Mutating a nanobody against uracil-DNA glycosylase, round by round

Target, uracil-DNA glycosylase from a Chlorobiota bacterium: MTGDNLNYCPKHKTCPLFQGEMLASKKAQEIYMRIYCTAGEKGRNRCKRFMLVKAGYSSPDDLMPNDERTLEQIIKEL
Starting nanobody, numbered sequentially along the chain: EVQLVESGGGVVQPGGSLRLSCVASRIDLDDSIIAWYRQTPGNQRDWLATIVGDDYINYADSVKGRFTVSRDNAKNTVYLQMNSLRPEDTALYYCRDHIYDYWGQGTLVTVSS

Backbone model:
């Protein structure tokens, strides 16, 4: 966690969603950023991408923060 | 206070169409993730579709091609257009705001011959 932006997800430098590499829609990108990626601990703790990385797995490039599956289901389908 | 109010449910014949509305209060649709779900008695709510902003929309396989989500920003409303309805689409339909974890009261759709 950087000392100068505690609201940013700690994985932001390597996350393709944060880097704008997963969505063609700029508006949708900005909404995901506000809800998850730059919303501090509350945002990242509801992000399936972050939850998967914290559990020790690589997050697929097509996994969205709001995936309806539980973390357990996602892990089974990796 | 954040509110979501569903409407537009009713009784239709198989093959018919119906448009549901989800009117949002104190939610900016340009800052929201809104999703549609349905539920039959004794079962979990089934996810149907999600809209992020106005141009990123995903559908469950069970409704893809038959259901369409859209919105009207002037009315702060998200729509679910349901076509080619089947008896198994009979359910209570809900909309949900992903940020505030807020559920509407639901609107009943009955598809019967």
């Amino acid at each position: 966690m950087t000392g100068d932006n505690l609201n940013y997800c700690p994985k932001h430098k390597t996350c393709p969603l944060f880097q704008g590499e997963m969505l063609a829609s700029k508006k949708a990108q900005e909404i995901y950023m506000r809800i998850y990626c730059t919303a501090g601990e509350k945002g990242r703790n509801r992000c399936k991408r972050f939850m998967l990385v914290k559990a020790g797995y690589s997050s697929p490039d097509d996994l969205m923060p709001n995936d309806e599956r539980t973390l357990e289901q996602i892990i089974k389908e990796l | 206070e954040v509110q979501l109010v569903e409407s537009g449910g009713g009784v239709v014949q198989p093959g018919g169409s119906l448009r549901l509305s989800c009117v949002a209060s104190r939610i900016d649709l340009d800052d929201s993730i809104i999703a549609w779900y349905r539920q039959t008695p004794g079962n979990q709510r089934d996810w149907l579709a999600t809209i992020v902003g106005d141009d990123y929309i995903n559908y469950a396989d069970s409704v893809k091609g038959r259901f369409t989500v859209s919105r009207d920003n002037a009315k702060n409303t998200v729509y679910l257009q349901m076509n080619s309805l089947r008896p198994e689409d009979t359910a209570l339909y809900y909309c949900r705001d992903h940020i505030y974890d807020y559920w509407g009261q639901g609107t009943l759709v009955t598809v019967s011959s």

Every structure and every binding outcome described here came out of a model, and none was measured.

1. For the binder carrying Asp31Tyr and Ile99Leu, the association with the target was predicted to be favored over the current lead, which at this point was the starting design. Asp31, in CDR1, had formed a salt bridge with the target's Arg34. Tyr31 gave that up, but it hydrogen-bonded to the target's Lys27 and lay against Lys27, Glu30 and Arg34. In CDR3, Leu99 kept the contacts of Ile99: packing against the target's Ile35 and a backbone hydrogen bond to Arg46. The broader surface of the tyrosine ring may explain the gain, although the two mutations were not separated here. Both were carried forward.

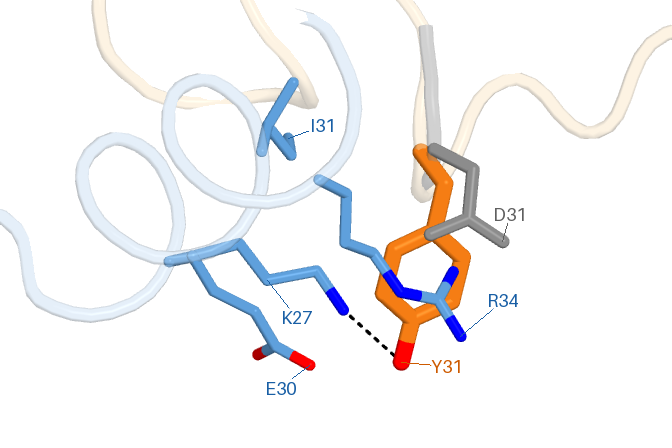
Asp31Tyr in close-up, with the old side chain in gray, the new one in orange and the target's Lys27, Glu30, Ile31 and Arg34 in blue. Here and below, any dashes link polar atoms that lie close in one sampled model; the discussion ignores those that don't recur across predictions.

2. Tyr31Thr with Val52Asn was expected to weaken the complex with the target severely. In the current lead, Tyr31 covered the target's Lys27, Glu30 and Arg34, while Val52, in CDR2, sat against the target's Ala28, Ile31 and Tyr32. With both residues replaced, the model could not settle on a reliable arrangement of the two proteins, so there were no new contacts to compare. A likely reason is that two small, polar side chains replaced an aromatic one and a greasy one. The lead was unchanged.

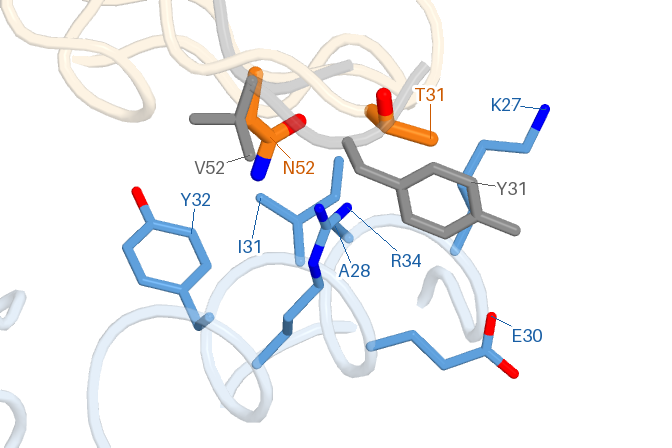
Tyr31Thr and Val52Asn, shown with the target's Lys27, Ala28, Glu30, Ile31, Tyr32 and Arg34.

3. In the presence of Tyr31Asp, modelled binding to the target appeared diminished. This mutation restored the original residue at position 31 while leaving Leu99 in place, so it tested that position alone. Asp31 recovered its salt bridge with the target's Arg34, and the binder's Asp54 gained one with Lys27. Lost were Tyr31's hydrogen bond to Lys27 and its packing against Lys27, Glu30 and Arg34. The inference is that charge pairing did not make up for the missing aromatic surface. Tyr31 stayed in the lead.

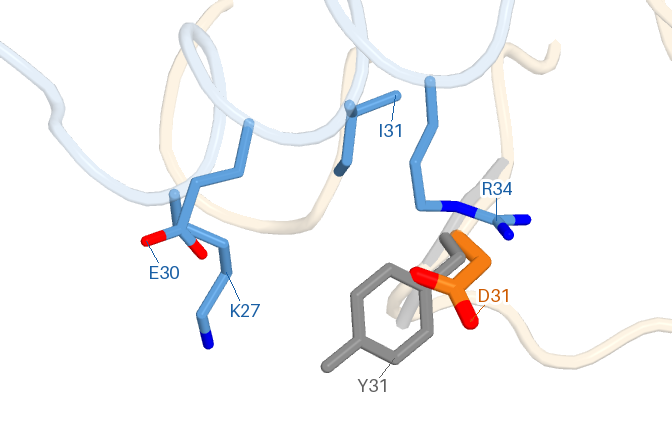
Tyr31Asp, shown with the target's Lys27, Glu30, Ile31 and Arg34.

4. The consequence of Gly53Phe and Arg96Tyr for complex formation with the target was a large predicted loss. Gly53, in CDR2, had only a light contact with the target's Ile31, and Arg96, in CDR3, only a light one with Glu68. The model again gave no trustworthy placement for the mutant, so the fate of those contacts is unknown. One plausible cause is the bulk of phenylalanine at a position where glycine has no side chain at all, but the pair was not split. The lead was unchanged.

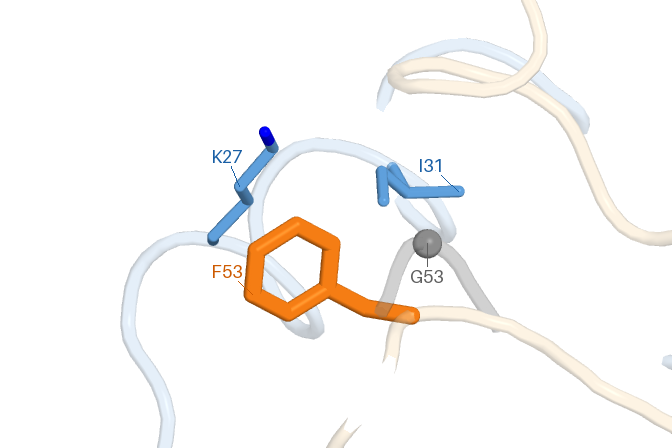
Gly53Phe, shown with the target's Lys27 and Ile31.

5. Computationally, the binder carrying Tyr31Asp and Val52Phe bound far less favorably than the current lead. Position 31 again exchanged its ring for a negative charge, and the valine facing the target's Ala28, Ile31 and Tyr32 became a much larger phenylalanine. No dependable complex emerged from the model. Tyr31Asp alone had cost less than this, which suggests that Phe52 added harm of its own, perhaps because it was too large for the space valine filled. Neither mutation was kept.

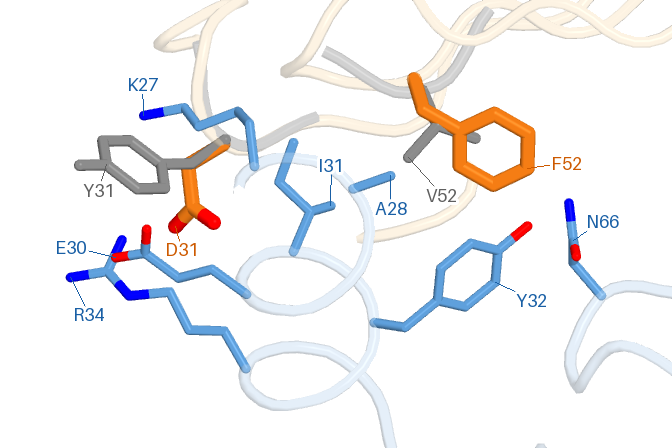
Tyr31Asp and Val52Phe laid onto the earlier design's pose, with the target's Lys27, Ala28, Glu30, Ile31, Tyr32, Arg34 and Asn66.

6. The Tyr31Asp and Tyr56Phe double mutant was predicted to bind the target less avidly than the current lead. Tyr56, in CDR2, rested on the target's Leu23, Ala28 and Tyr32, and Phe56 touched the same three residues. At position 31, the aspartate once more traded the tyrosine's contacts for a salt bridge with the target's Arg34. Since Tyr31Asp had already been unfavorable alone, the loss may belong largely to it, and the effect of removing the hydroxyl at position 56 remains unknown. The lead was unchanged.

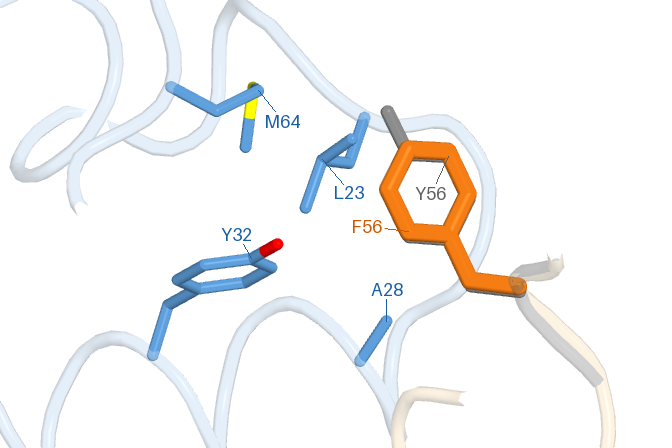
Tyr56Phe, shown with the target's Leu23, Ala28, Tyr32 and Met64.

7. For the binder carrying Tyr31Met and Val52Leu, the association with the target was predicted to be disfavored relative to the current lead. Met31 reached the target's Glu30, Ile31 and Arg34 but lost Lys27. Leu52 kept Ile31 and Tyr32 but lost Ala28. Contacts also disappeared around them: Asp55 no longer hydrogen-bonded to the target's Ser25, Tyr56 left Tyr32, and Leu99 left Ile35. Both new side chains are greasy, so greasiness alone was apparently not enough. This round could not say which one did more harm. Neither was kept.

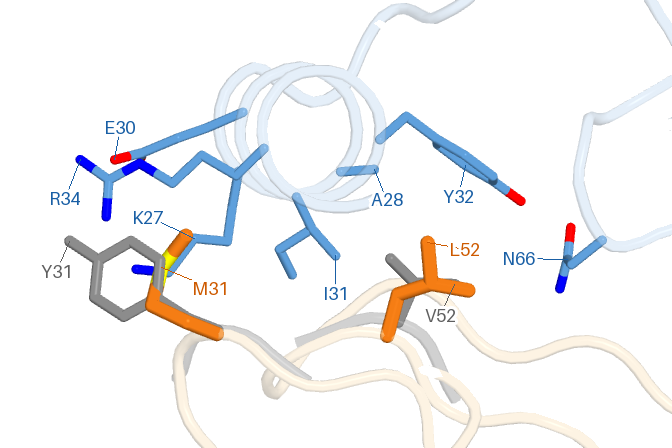
Tyr31Met and Val52Leu, shown with the target's Lys27, Ala28, Glu30, Ile31, Tyr32, Arg34 and Asn66.

8. Val52Leu was expected to weaken the complex with the target, this time as a lone mutation. Leu52 still met the target's Ile31 and Tyr32 but again lost Ala28, and the neighboring Tyr56 lost its contact with Tyr32. The two side chains are alike in chemistry and differ mainly in size, so the likely inference is that the larger one suited this spot less well. Val52Leu therefore probably contributed to the previous loss, while the share due to Met31 stayed open. Val52 remained in the lead.

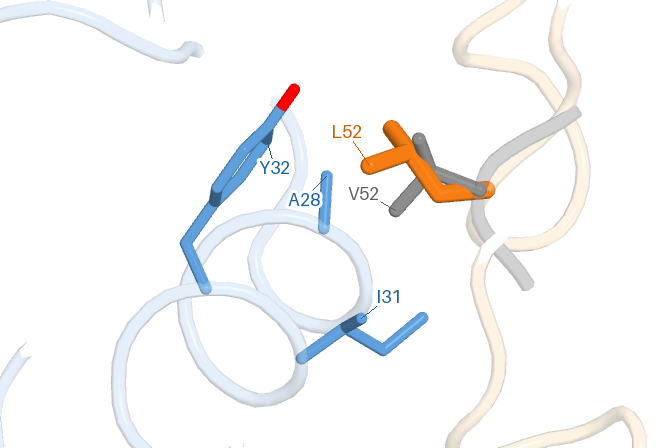
Val52Leu, shown with the target's Ala28, Ile31 and Tyr32.

9. In the presence of Ser32Asn, modelled binding to the target appeared enhanced. Position 32, in CDR1, had only a light contact with the target's Ile31, and Asn32 added little more than a light one with Ile35. The larger changes were nearby: Asp30 and Asp54 both formed salt bridges with the target's Lys27, while Tyr31 lost its hydrogen bond to Lys27 and its packing against Arg34. The binder's Arg71 also came near Lys27, an unhelpful pairing of like charges. The two new salt bridges may account for the gain. Asn32 joined the lead.

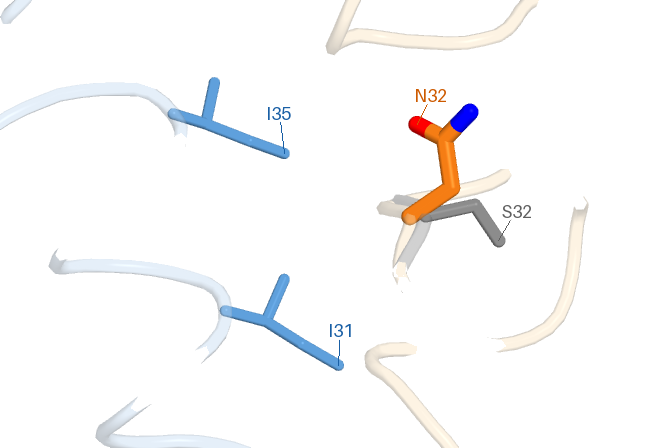
Ser32Asn, shown with the target's Ile31 and Ile35.

10. The consequence of Gly53Asn for complex formation with the target was a predicted loss. Gly53 had only grazed the target's Lys27 and Ile31. Asn53 did more on paper, hydrogen-bonding to Ser25 and lying against Lys27. Meanwhile Asp54 lost its salt bridge with Lys27, and Tyr56 exchanged a contact with Ala28 for one with Met64. These shifts do not fully explain the result. One possibility is that this spot has little use for a larger, polar side chain. Gly53 stayed in the lead.

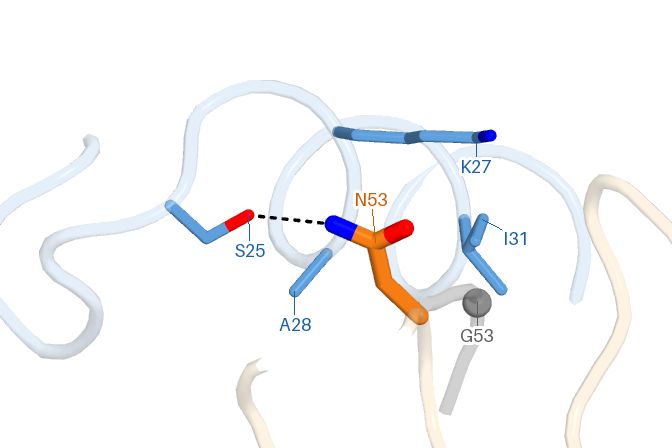
Gly53Asn, shown with the target's Ser25, Lys27, Ala28 and Ile31.

11. Computationally, the binder carrying Asn32Arg and Ile33Tyr bound far less favorably than the current lead. Asn32 lay lightly near the target's Ile31 and Ile35, and Ile33, also in CDR1, was packed among Ile31, Tyr32 and Ile35. The model found no convincing pose for the double mutant. Setting a charged arginine beside isoleucines is a plausible cause, but so is replacing Ile33 with a larger, more polar residue, and nothing here separates them. The lead was unchanged.

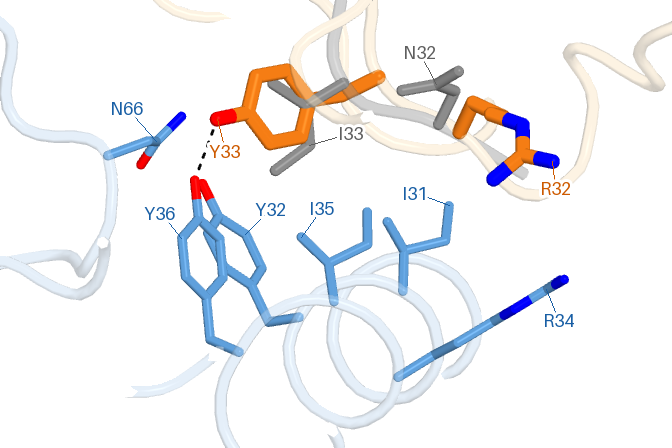
Asn32Arg and Ile33Tyr, shown with the target's Ile31, Tyr32, Arg34, Ile35, Tyr36 and Asn66.

12. The Asp54Gly and Tyr56Ser double mutant was predicted to bind the target less avidly than the current lead. Gly54 had no lasting contact, which ended the salt bridge between Asp54 and the target's Lys27. Ser56 kept only a faint touch on Ala28, losing Leu23 and Tyr32, and Tyr31 came away from Lys27. A new hydrogen bond from His98 to the target's Tyr36 did not compensate. The loss of the large Tyr56 ring probably mattered, though the pair was tested only together. The lead was unchanged.

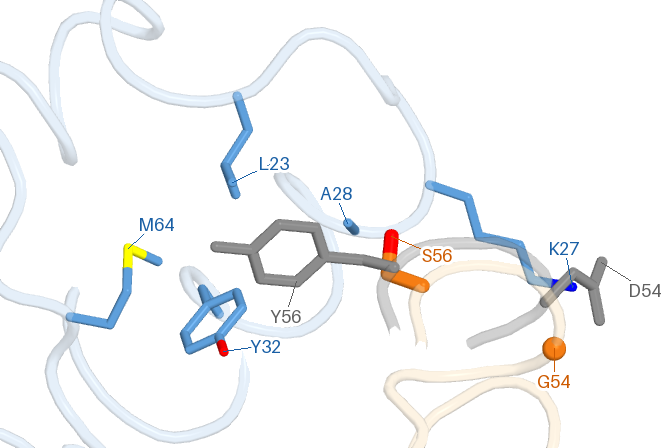
Asp54Gly and Tyr56Ser, shown with the target's Leu23, Lys27, Ala28, Tyr32 and Met64.

13. For the binder carrying Asp54Glu and His98Phe, the association with the target was predicted to be on par with the current lead. Glu54 kept the negative charge but held no steady contact. In CDR3, Phe98 preserved the backbone hydrogen bond to the target's Arg46 and added packing against Asn66. Tyr31 regained its hydrogen bond to Lys27 and its contact with Arg34, while Asp30 lost its salt bridge with Lys27, Asp55 its hydrogen bond to Ser25, and Tyr56 its contact with Tyr32. Gains and losses may simply have balanced. Neither mutation was carried forward.

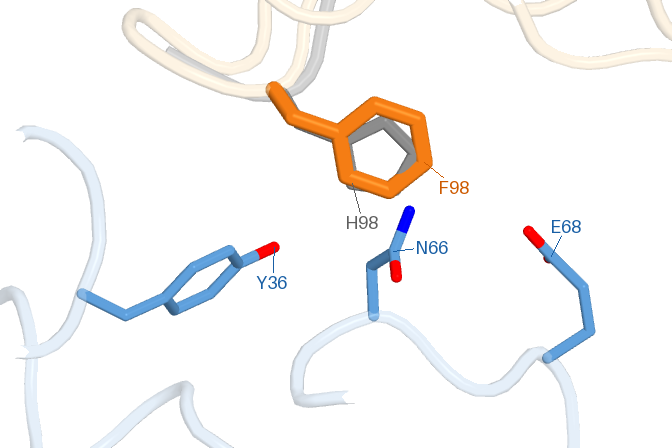
His98Phe, from the pair with Asp54Glu, shown with the target's Tyr36, Asn66 and Glu68.

14. Gly53Ala with His98Phe was expected to strengthen the complex with the target. Ala53 settled against the target's Lys27 and Ala28, which glycine could not cover as well. Phe98 again packed against Asn66 while its backbone held Arg46. Tyr31 regained Arg34, whereas Asp54 lost its salt bridge with Lys27 and Tyr56 lost Tyr32. A small nonpolar group at position 53 may have helped, but Phe98 arrived with it, so the credit is shared. Both mutations joined the lead.

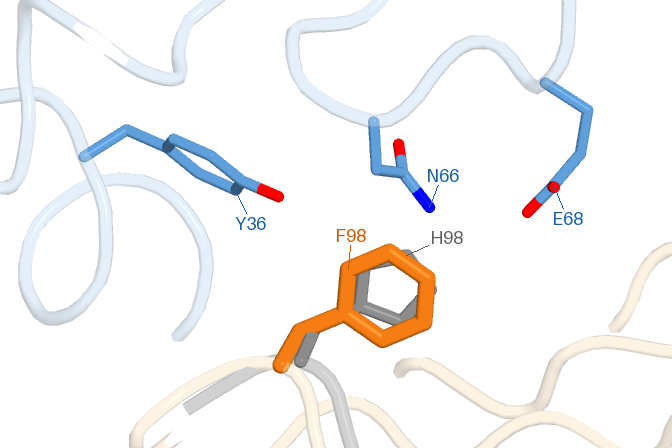
His98Phe, from the pair with Gly53Ala, shown with the target's Tyr36, Asn66 and Glu68.

15. In the presence of Tyr31Phe, modelled binding to the target appeared unaffected. The mutation removes only the hydroxyl. Phe31 still covered the target's Lys27 and Arg34, and its backbone gained a hydrogen bond to Arg34. Because Tyr31 had no side-chain hydrogen bond in this lead, the result suggests that the ring matters more than the hydroxyl. Tyr31 was retained.

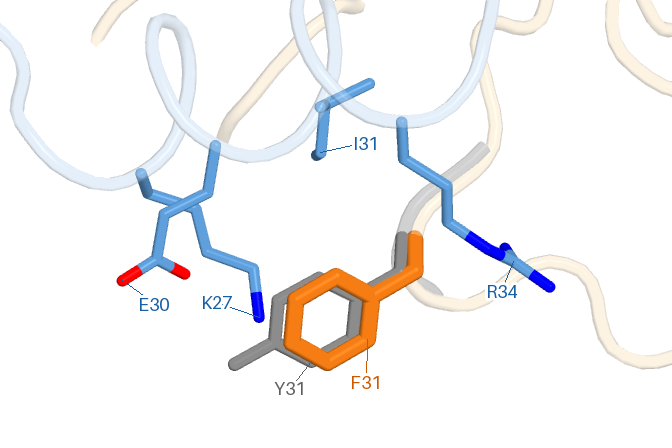
Tyr31Phe, shown with the target's Lys27, Glu30, Ile31 and Arg34.

16. The consequence of Tyr31Arg and Tyr100Met for complex formation with the target was no predicted difference. Arg31 made only slight contact with the target's Arg34 and Ile35, and Met100, in CDR3, lost the light touch Tyr100 had on Arg34. Leu99 also left Ile35, and Asp101 lost its salt bridge with Arg46. So many losses, with a positive charge placed near Arg34, would suggest a weaker complex, and the contacts do not explain why none was predicted. The lead was unchanged.

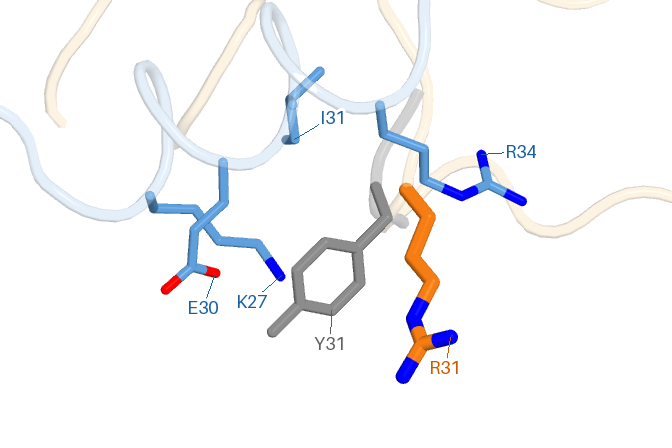
Tyr31Arg, shown with the target's Lys27, Glu30, Ile31 and Arg34.

17. Computationally, the binder carrying Asp55Ser bound far less favorably than the current lead. Asp55, in CDR2, hydrogen-bonded to the target's Ser25 and packed against it. Ser55 kept the hydrogen bond but not the packing, Asp30 lost its salt bridge with Lys27, and Ala53 lost Ala28. Serine is smaller and uncharged, which may matter, but the contacts do not fully explain so large a drop. Asp55 was kept.

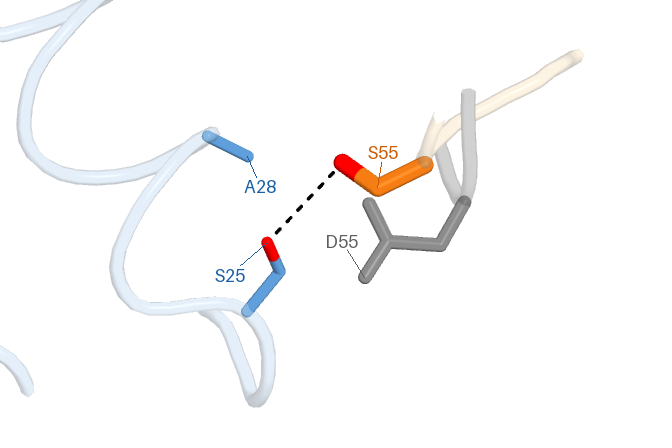
Asp55Ser, shown with the target's Ser25 and Ala28.

The best design overall was therefore the lead set in round 14, which differs from the start by Asp31Tyr, Ser32Asn, Gly53Ala, His98Phe and Ile99Leu. It was predicted to bind far better than the starting design.

Final design: EVQLVESGGGVVQPGGSLRLSCVASRIDLDYNIIAWYRQTPGNQRDWLATIVADDYINYADSVKGRFTVSRDNAKNTVYLQMNSLRPEDTALYYCRDFLYDYWGQGTLVTVSS

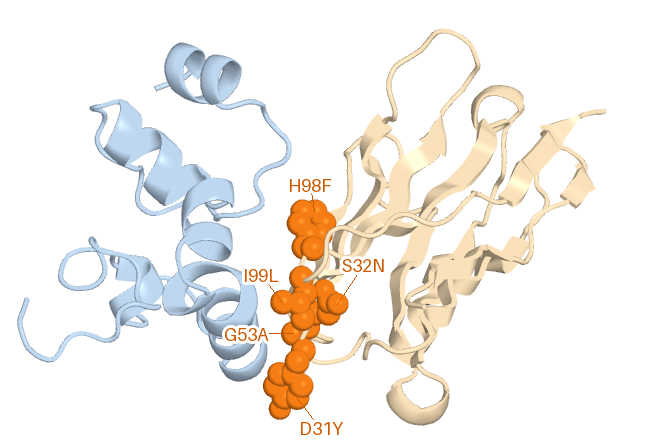
The whole final complex, with the target in pale blue, the binder in pale orange and the side chains that differ from the start as orange spheres.

What this target wants from a binder, as far as the predictions show, is a well-fitted greasy center with charge pairs around it. At position 31 they favor an aromatic ring over the target's Lys27 and Arg34: phenylalanine matched tyrosine, and aspartate alone was worse. Arginine held level in a pair, so the preference is not absolute. Position 52 favors valine against Ala28, Ile31 and Tyr32. Leucine alone was worse, and pairs containing asparagine or phenylalanine were far worse. Ile33 is best left alone, on the evidence of one paired mutation.

Position 53 favors something small. Alanine came with a gain, shared with Phe98, while asparagine alone lost ground. Tyr56 offers a broad surface to Leu23 and Ala28 that serine did not replace. Position 32 accepted asparagine. In CDR3, Phe98 and Leu99 are reasonable choices, though neither was tested alone.

Among the acids, Asp55 beside Ser25 looks the most important to keep. Asp30 pairs with Lys27 and Asp101 with Arg46, but neither was mutated. Asp54 seems less critical, since its salt bridge was absent from the best design. The predictions advise against oversized side chains at positions 52 and 53, and against giving up the ring at position 31 merely to gain a salt bridge.